Side-chain changes in a nanobody against a YolD-like protein

The target was a YolD-like family protein from Paenibacillus.

Target sequence: MAAVPKPSKSKQTENIRPKLDEFTQEEIAEKLREAQESHKPIFISAWRREPFKGEVIELDGQTQRIHIRRGYDDTVKIPFKDILKVDDPGE

Starting nanobody, numbered sequentially along the chain: EVQLVESGGGLVQPGGSLTLSCAASGFTISGLNMAWYRQAPGKKRELVAFISIGGSAAYMDSVKGRFTISRDNAKNSVYLQMNSLRAEDTAVYYCAALPSDRLYSSWGQGTLVTVSS

Structure prediction before any mutation:
Amino acid sequence: MAAVPKPSKSKQTENIRPKLDEFTQEEIAEKLREAQESHKPIFISAWRREPFKGEVIELDGQTQRIHIRRGYDDTVKIPFKDILKVDDPGE
Amino acid sequence: EVQLVESGGGLVQPGGSLTLSCAASGFTISGLNMAWYRQAPGKKRELVAFISIGGSAAYMDSVKGRFTISRDNAKNSVYLQMNSLRAEDTAVYYCAALPSDRLYSSWGQGTLVTVSS
């Protein structure tokens, strides 16, 4: 398979999780809590993943993972620390 | 019972100051991150200030330099010193306890701050 070349010298390597400050992480957590309560889909950007759309179905504090349904029979579990950004899907 | 009780809100003129207090009972805040949120009528709730377990503080841009969050674990309390208040700071202010998982939070009933001349 052909790998897509990295954009030149990167600002951030793929092997290093971007460090988010605690204020930003709390904003993300609140957006996830609001999305679960409202049942509205969100657009998620996460480390080492293509951004995707889904509905938050569970916030699992024991495993620190977010359960997101992307479609019929398609649910992913993402570590909270990997989530970089949460947006409304129409943006 | 587990409670967070905010106090210290009120009516203040622009440029004035208020100190908000948040007293926790039924649990200990020393192992928790703590935050202040606010919600103005017709607007979404927004994170105003955050203080980590270790006491590191962070703020939304519009309040930096004017607001100071602090914690007193011995008194099981969190504070928000608000200086140079502006009309846009008018809101109900909520104290939140943020477990280490960051996925759940407990909220108080809120305390109203009105900034008006």

Every structure and binding outcome here came from computation, and none was measured.

1. The first variant combined R102K and L103E in the binder's CDR3, and it ranked far lower than the starting design, which remained the baseline. R102 had formed a salt bridge with target E22, a backbone hydrogen bond with target R33 and a contact with target F80. L103 had rested against target G61, Q64, I66 and F80. The variant could not be placed reliably on the target, so its contacts were unknown. Burying glutamate beside isoleucine and phenylalanine would probably be costly, but the effects of the two changes could not be separated.

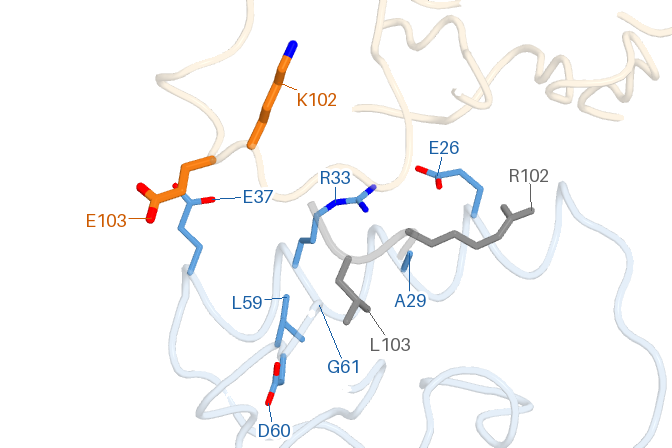
R102K and L103E, laid onto the earlier design's pose near target R33, L59, D60 and G61, with old side chains in gray, new ones in orange and target residues in blue. In every panel, a dashed line is a polar contact in that particular model; only those that persist from model to model count as bonds in the text.

2. The single change L103Y left predicted affinity about the same, and the baseline kept its leucine. Tyrosine retained the contact with target G61 and reached L59, but gave up Q64, I66 and F80. Binder R102 also stopped packing against target E22. The site evidently had room for an aromatic ring, although this one exchanged contacts for no net benefit.

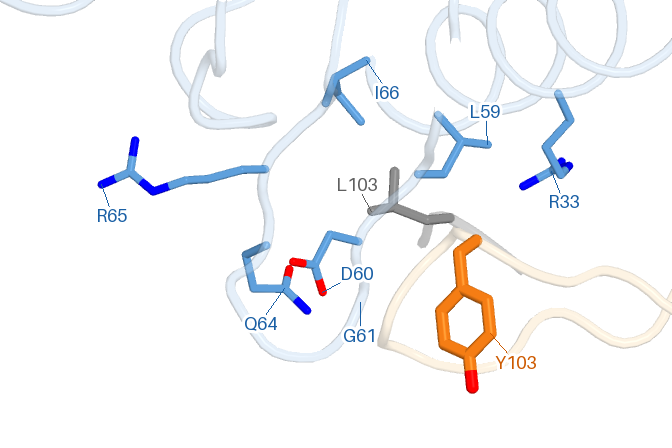
L103Y among target L59, D60, G61, Q64, R65 and I66.

3. With Y59L in CDR2, the variant ranked about level with the baseline and was not kept. Tyrosine and leucine each only grazed target F23, which suggested that binder position 59 contributed little to the interface. Elsewhere, binder D101 gained a backbone hydrogen bond with target Q64, while R102 lost its packing against target E22.

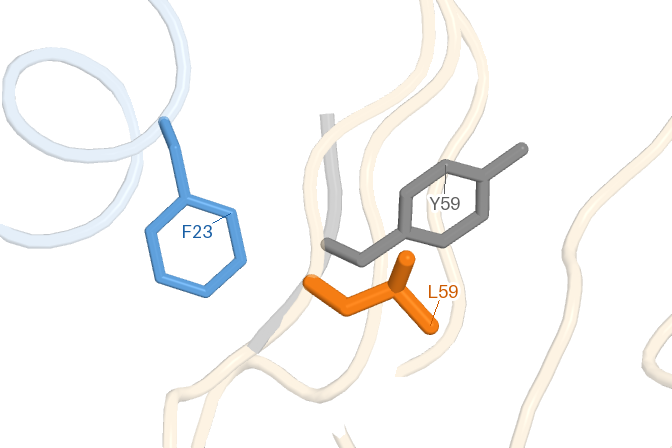
Y59L beside target F23.

4. Pairing S52E in CDR2 with L98Y in CDR3 was predicted to weaken binding greatly, and neither change was carried forward. S52 had been in marginal contact with target E22, and L98 had leaned on target E26. No dependable model of the new complex emerged. Glutamate may have been repelled by this acidic stretch of target helix, or tyrosine may have fitted poorly in leucine's place; the pair did not distinguish these possibilities.

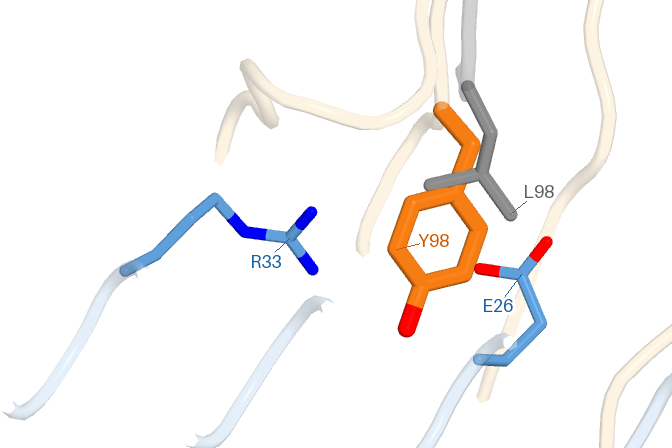
L98Y, one of the two changes, with target E26 and R33.

5. The CDR2 changes F50Y and Y59F made essentially no difference to predicted affinity, so the baseline stood. F50 had lain against target E22 and E26. Tyrosine preserved both contacts and added a hydrogen bond to E22, while F59 stayed at the fringe of target F23. A new hydrogen bond need not bring a gain, because both partners must give up bonds to water to form it.

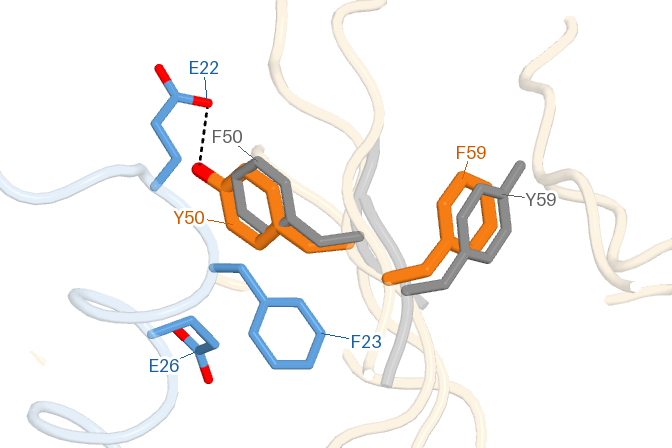
F50Y and Y59F with target E22, F23 and E26.

6. R102P in CDR3 was predicted to strengthen binding, and this variant became the baseline. Proline lost arginine's salt bridge and packing with target E22, but kept the backbone hydrogen bond with target R33 and the contact with F80. The contacts alone did not explain the gain. One plausible reading was that proline, whose ring restricts the backbone, held the loop in a shape suited to the target, and that the salt bridge had been worth little.

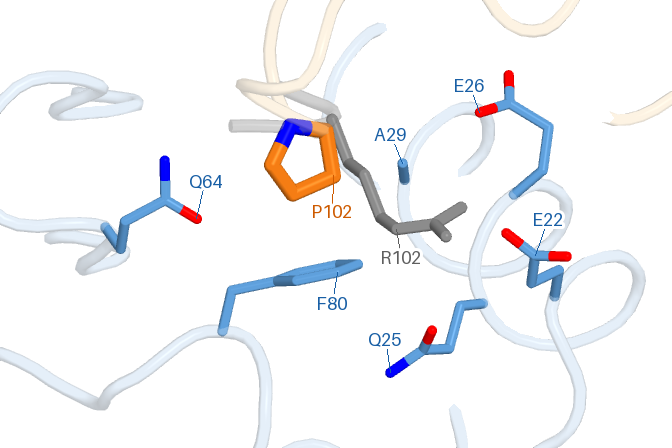
R102P with target E22, E26, A29, Q64 and F80.

7. Predicted affinity was far lower with F50I, and the change was dropped. In this baseline, the F50 ring spanned target E22, F23 and E26, whereas the isoleucine variant had no trustworthy placement. Isoleucine is also hydrophobic, but it is shorter and branches close to the backbone. The position therefore seemed to need the reach or flat face of a ring.

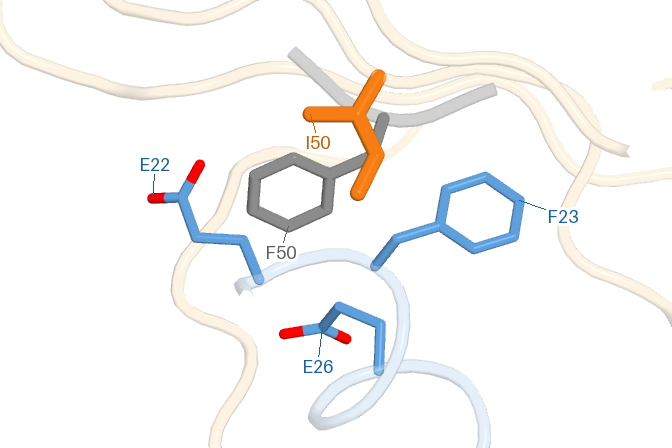
F50I facing target E22, F23 and E26.

8. The CDR2 variant A58K ranked lower than the baseline and was set aside. Lysine kept alanine's contact with target F23 and added a salt bridge to target D21, and binder N33 gained a hydrogen bond to target E22. However, binder F50 lost its contact with target E26, and binder R45 came close to the similarly charged target R33. These shifts may have cost more than the new polar interactions supplied.

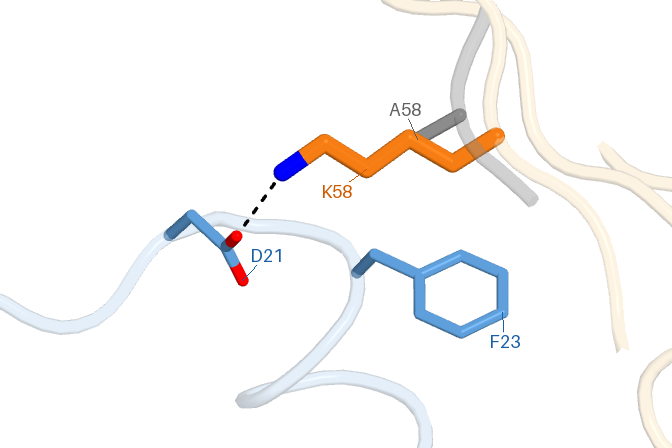
A58K next to target D21 and F23.

9. A variant carrying A58Q and Y104K was predicted to bind better, and both changes joined R102P in the baseline. Glutamine touched target F23, as alanine had. At CDR3 position 104, tyrosine and lysine each made only glancing contact with target R33. The contacts offered no clear explanation, and neither change could be credited alone. Glutamine's greater reach or lysine's positive charge near a largely acidic site might have helped.

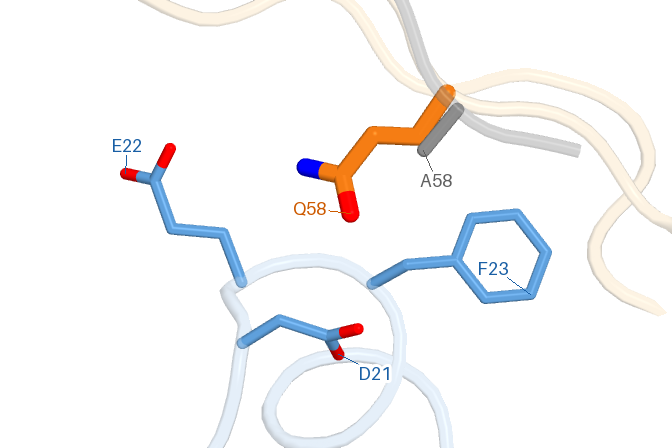
A58Q, one of the two changes, with target D21, E22 and F23.

10. S105D in CDR3 ranked far lower, leaving the baseline as it was. Serine had formed a hydrogen bond with target R33. Aspartate lay against that arginine and made a salt bridge with it, but also brought its negative charge close to target E26 and E30. Repulsion from the glutamates probably outweighed the attraction, since a charged side chain interacts with all of its charged neighbours.

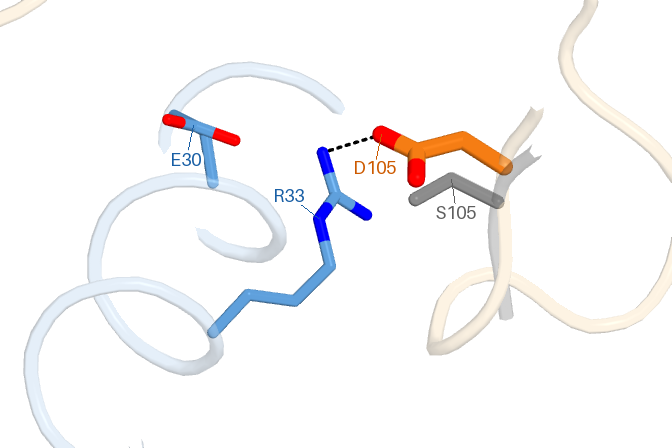
S105D near target E30 and R33.

11. With L103F, predicted affinity was higher, and the change entered the baseline. Leucine had contacted target L59, Q64, I66 and F80. Phenylalanine held all of these and extended to D60, G61 and R65, although binder K44 lost a contact with target E34. The larger nonpolar side chain appeared to fill this patch more completely. Tyrosine had brought no gain here in an earlier baseline, perhaps because its hydroxyl favored a ring position away from I66 and F80.

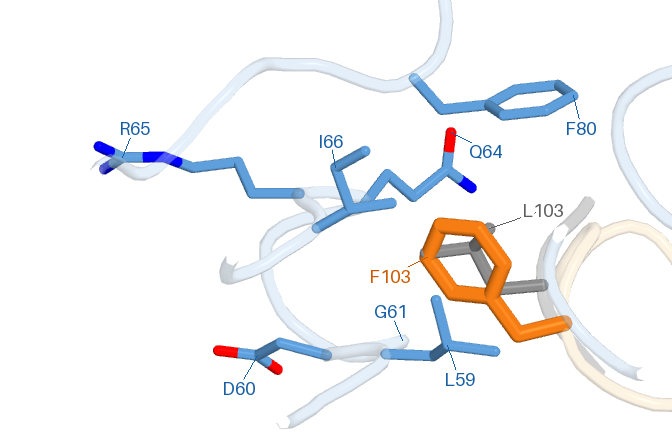
L103F among target L59, D60, G61, Q64, R65, I66 and F80.

12. The CDR3 variant with L98Y and P102V was predicted to bind far worse and was not retained. Y98 kept leucine's contact with target E26 and added a hydrogen bond to it. V102 preserved the backbone hydrogen bond with target R33 and the contact with F80, but lost proline's contact with Q64. Binder F103 and W107 also drew away from target G61 and E30, respectively. Extra bulk at 98, lost rigidity at 102, or both may have unsettled the loop.

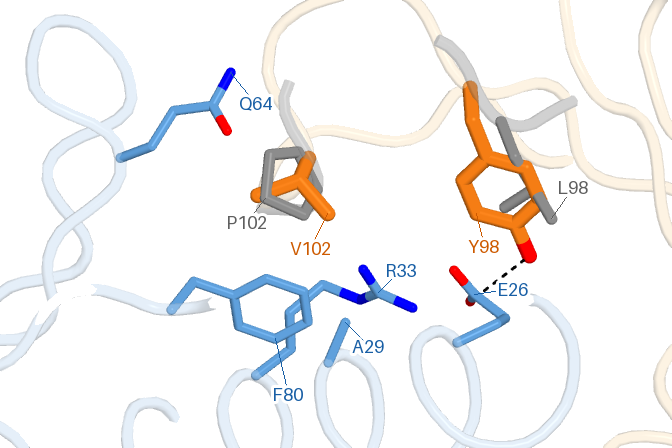
L98Y and P102V with target E26, A29, R33, Q64 and F80.

13. F50R was predicted to weaken binding sharply, so phenylalanine stayed. Its ring had covered target E22 and E26, and arginine might have seemed a natural partner for those glutamates. Yet the modelled complex was too uncertain to reveal any contacts. Opposite charge on a flexible chain apparently could not substitute for the aromatic surface.

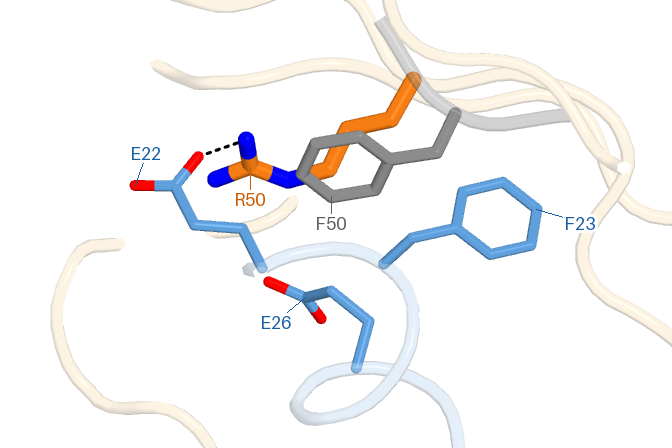
F50R beside target E22, F23 and E26.

14. Made on its own, F50Y ranked about the same as the baseline and was not adopted. Tyrosine lay against target E22 and E26 just as phenylalanine did, this time without the hydrogen bond seen in variant 5. Together, the two variants suggested that the ring mattered and the hydroxyl was merely tolerated.

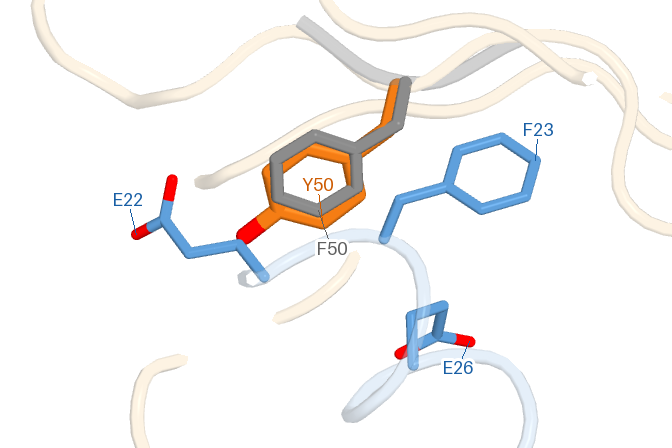
F50Y alongside target E22, F23 and E26.

15. The change F50N gave a far lower predicted affinity and was discarded. Asparagine touched target F23, but lost the ring's contacts with E22 and E26. This small polar side chain probably could not cover the same stretch of helix. Of the residues tried at position 50, only the aromatic ones maintained predicted binding.

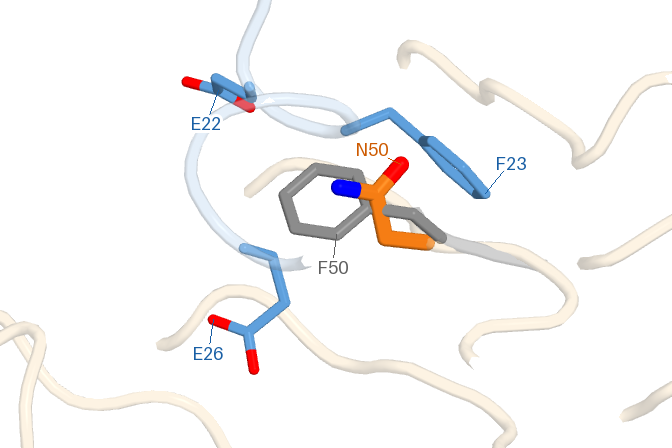
F50N with target E22, F23 and E26.

16. Combining Q58A with S105E produced a variant that ranked lower, and the baseline was unchanged. Q58 had by now been touching both D21 and F23 of the target, whereas alanine reached only F23. S105 had only brushed target R33, while glutamate pressed against it and formed a salt bridge. Binder Y37 gained a hydrogen bond to target R33, and K44 regained target E34. In exchange, binder F103 lost target G61 and R65, and W107 lost target E30. The lost packing may have outweighed the additions, though neither change was isolated.

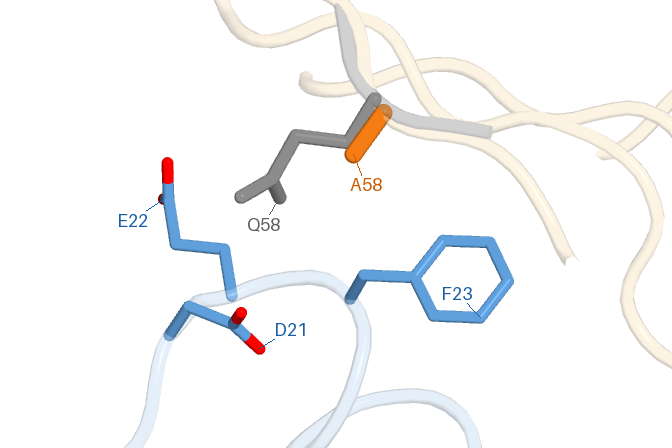
Q58A, one of the two changes, near target D21, E22 and F23.

The best design overall was variant 11, which carried A58Q, R102P, L103F and Y104K. It ranked far higher than the starting nanobody, and its interface was predicted with confidence.

Final sequence: EVQLVESGGGLVQPGGSLTLSCAASGFTISGLNMAWYRQAPGKKRELVAFISIGGSAQYMDSVKGRFTISRDNAKNSVYLQMNSLRAEDTAVYYCAALPSDPFKSSWGQGTLVTVSS

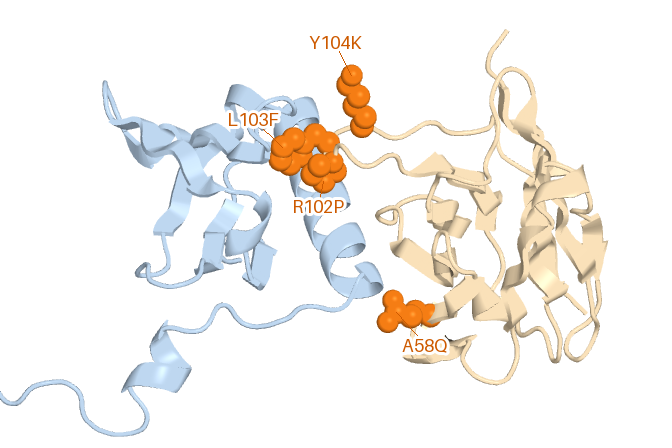
The whole final complex, with the target in pale blue, the binder in pale orange and the side chains that differ from the start as orange spheres.

The predictions favored a binder that covered two parts of this target. On the patch formed by target L59 to G61, Q64 to I66 and F80, they preferred a large nonpolar ring at binder position 103, where phenylalanine ranked above leucine and tyrosine only matched leucine. Beside it, proline was preferred to arginine at 102. On the acidic helix bearing target E22, F23, E26 and E30, they favored phenylalanine or tyrosine at binder position 50. Binder L98 and the framework residues Y37, R45, L47 and W107 also met this helix, and K44 formed a salt bridge with target D88, but these framework positions were never varied. Q58 and K104 were favored as a pair, while binder position 59 tolerated both replacements tried.

The predictions disfavored nonaromatic residues at 50, lysine at 58 and aspartate at 105, where small, neutral serine served better. Glutamate at 52, 103 or 105, tyrosine at 98, and lysine or valine at 102 appeared only in lower-ranking pairs, so the case against each was less certain. Overall, the predictions favored close packing at positions 50 and 103 over extra salt bridges.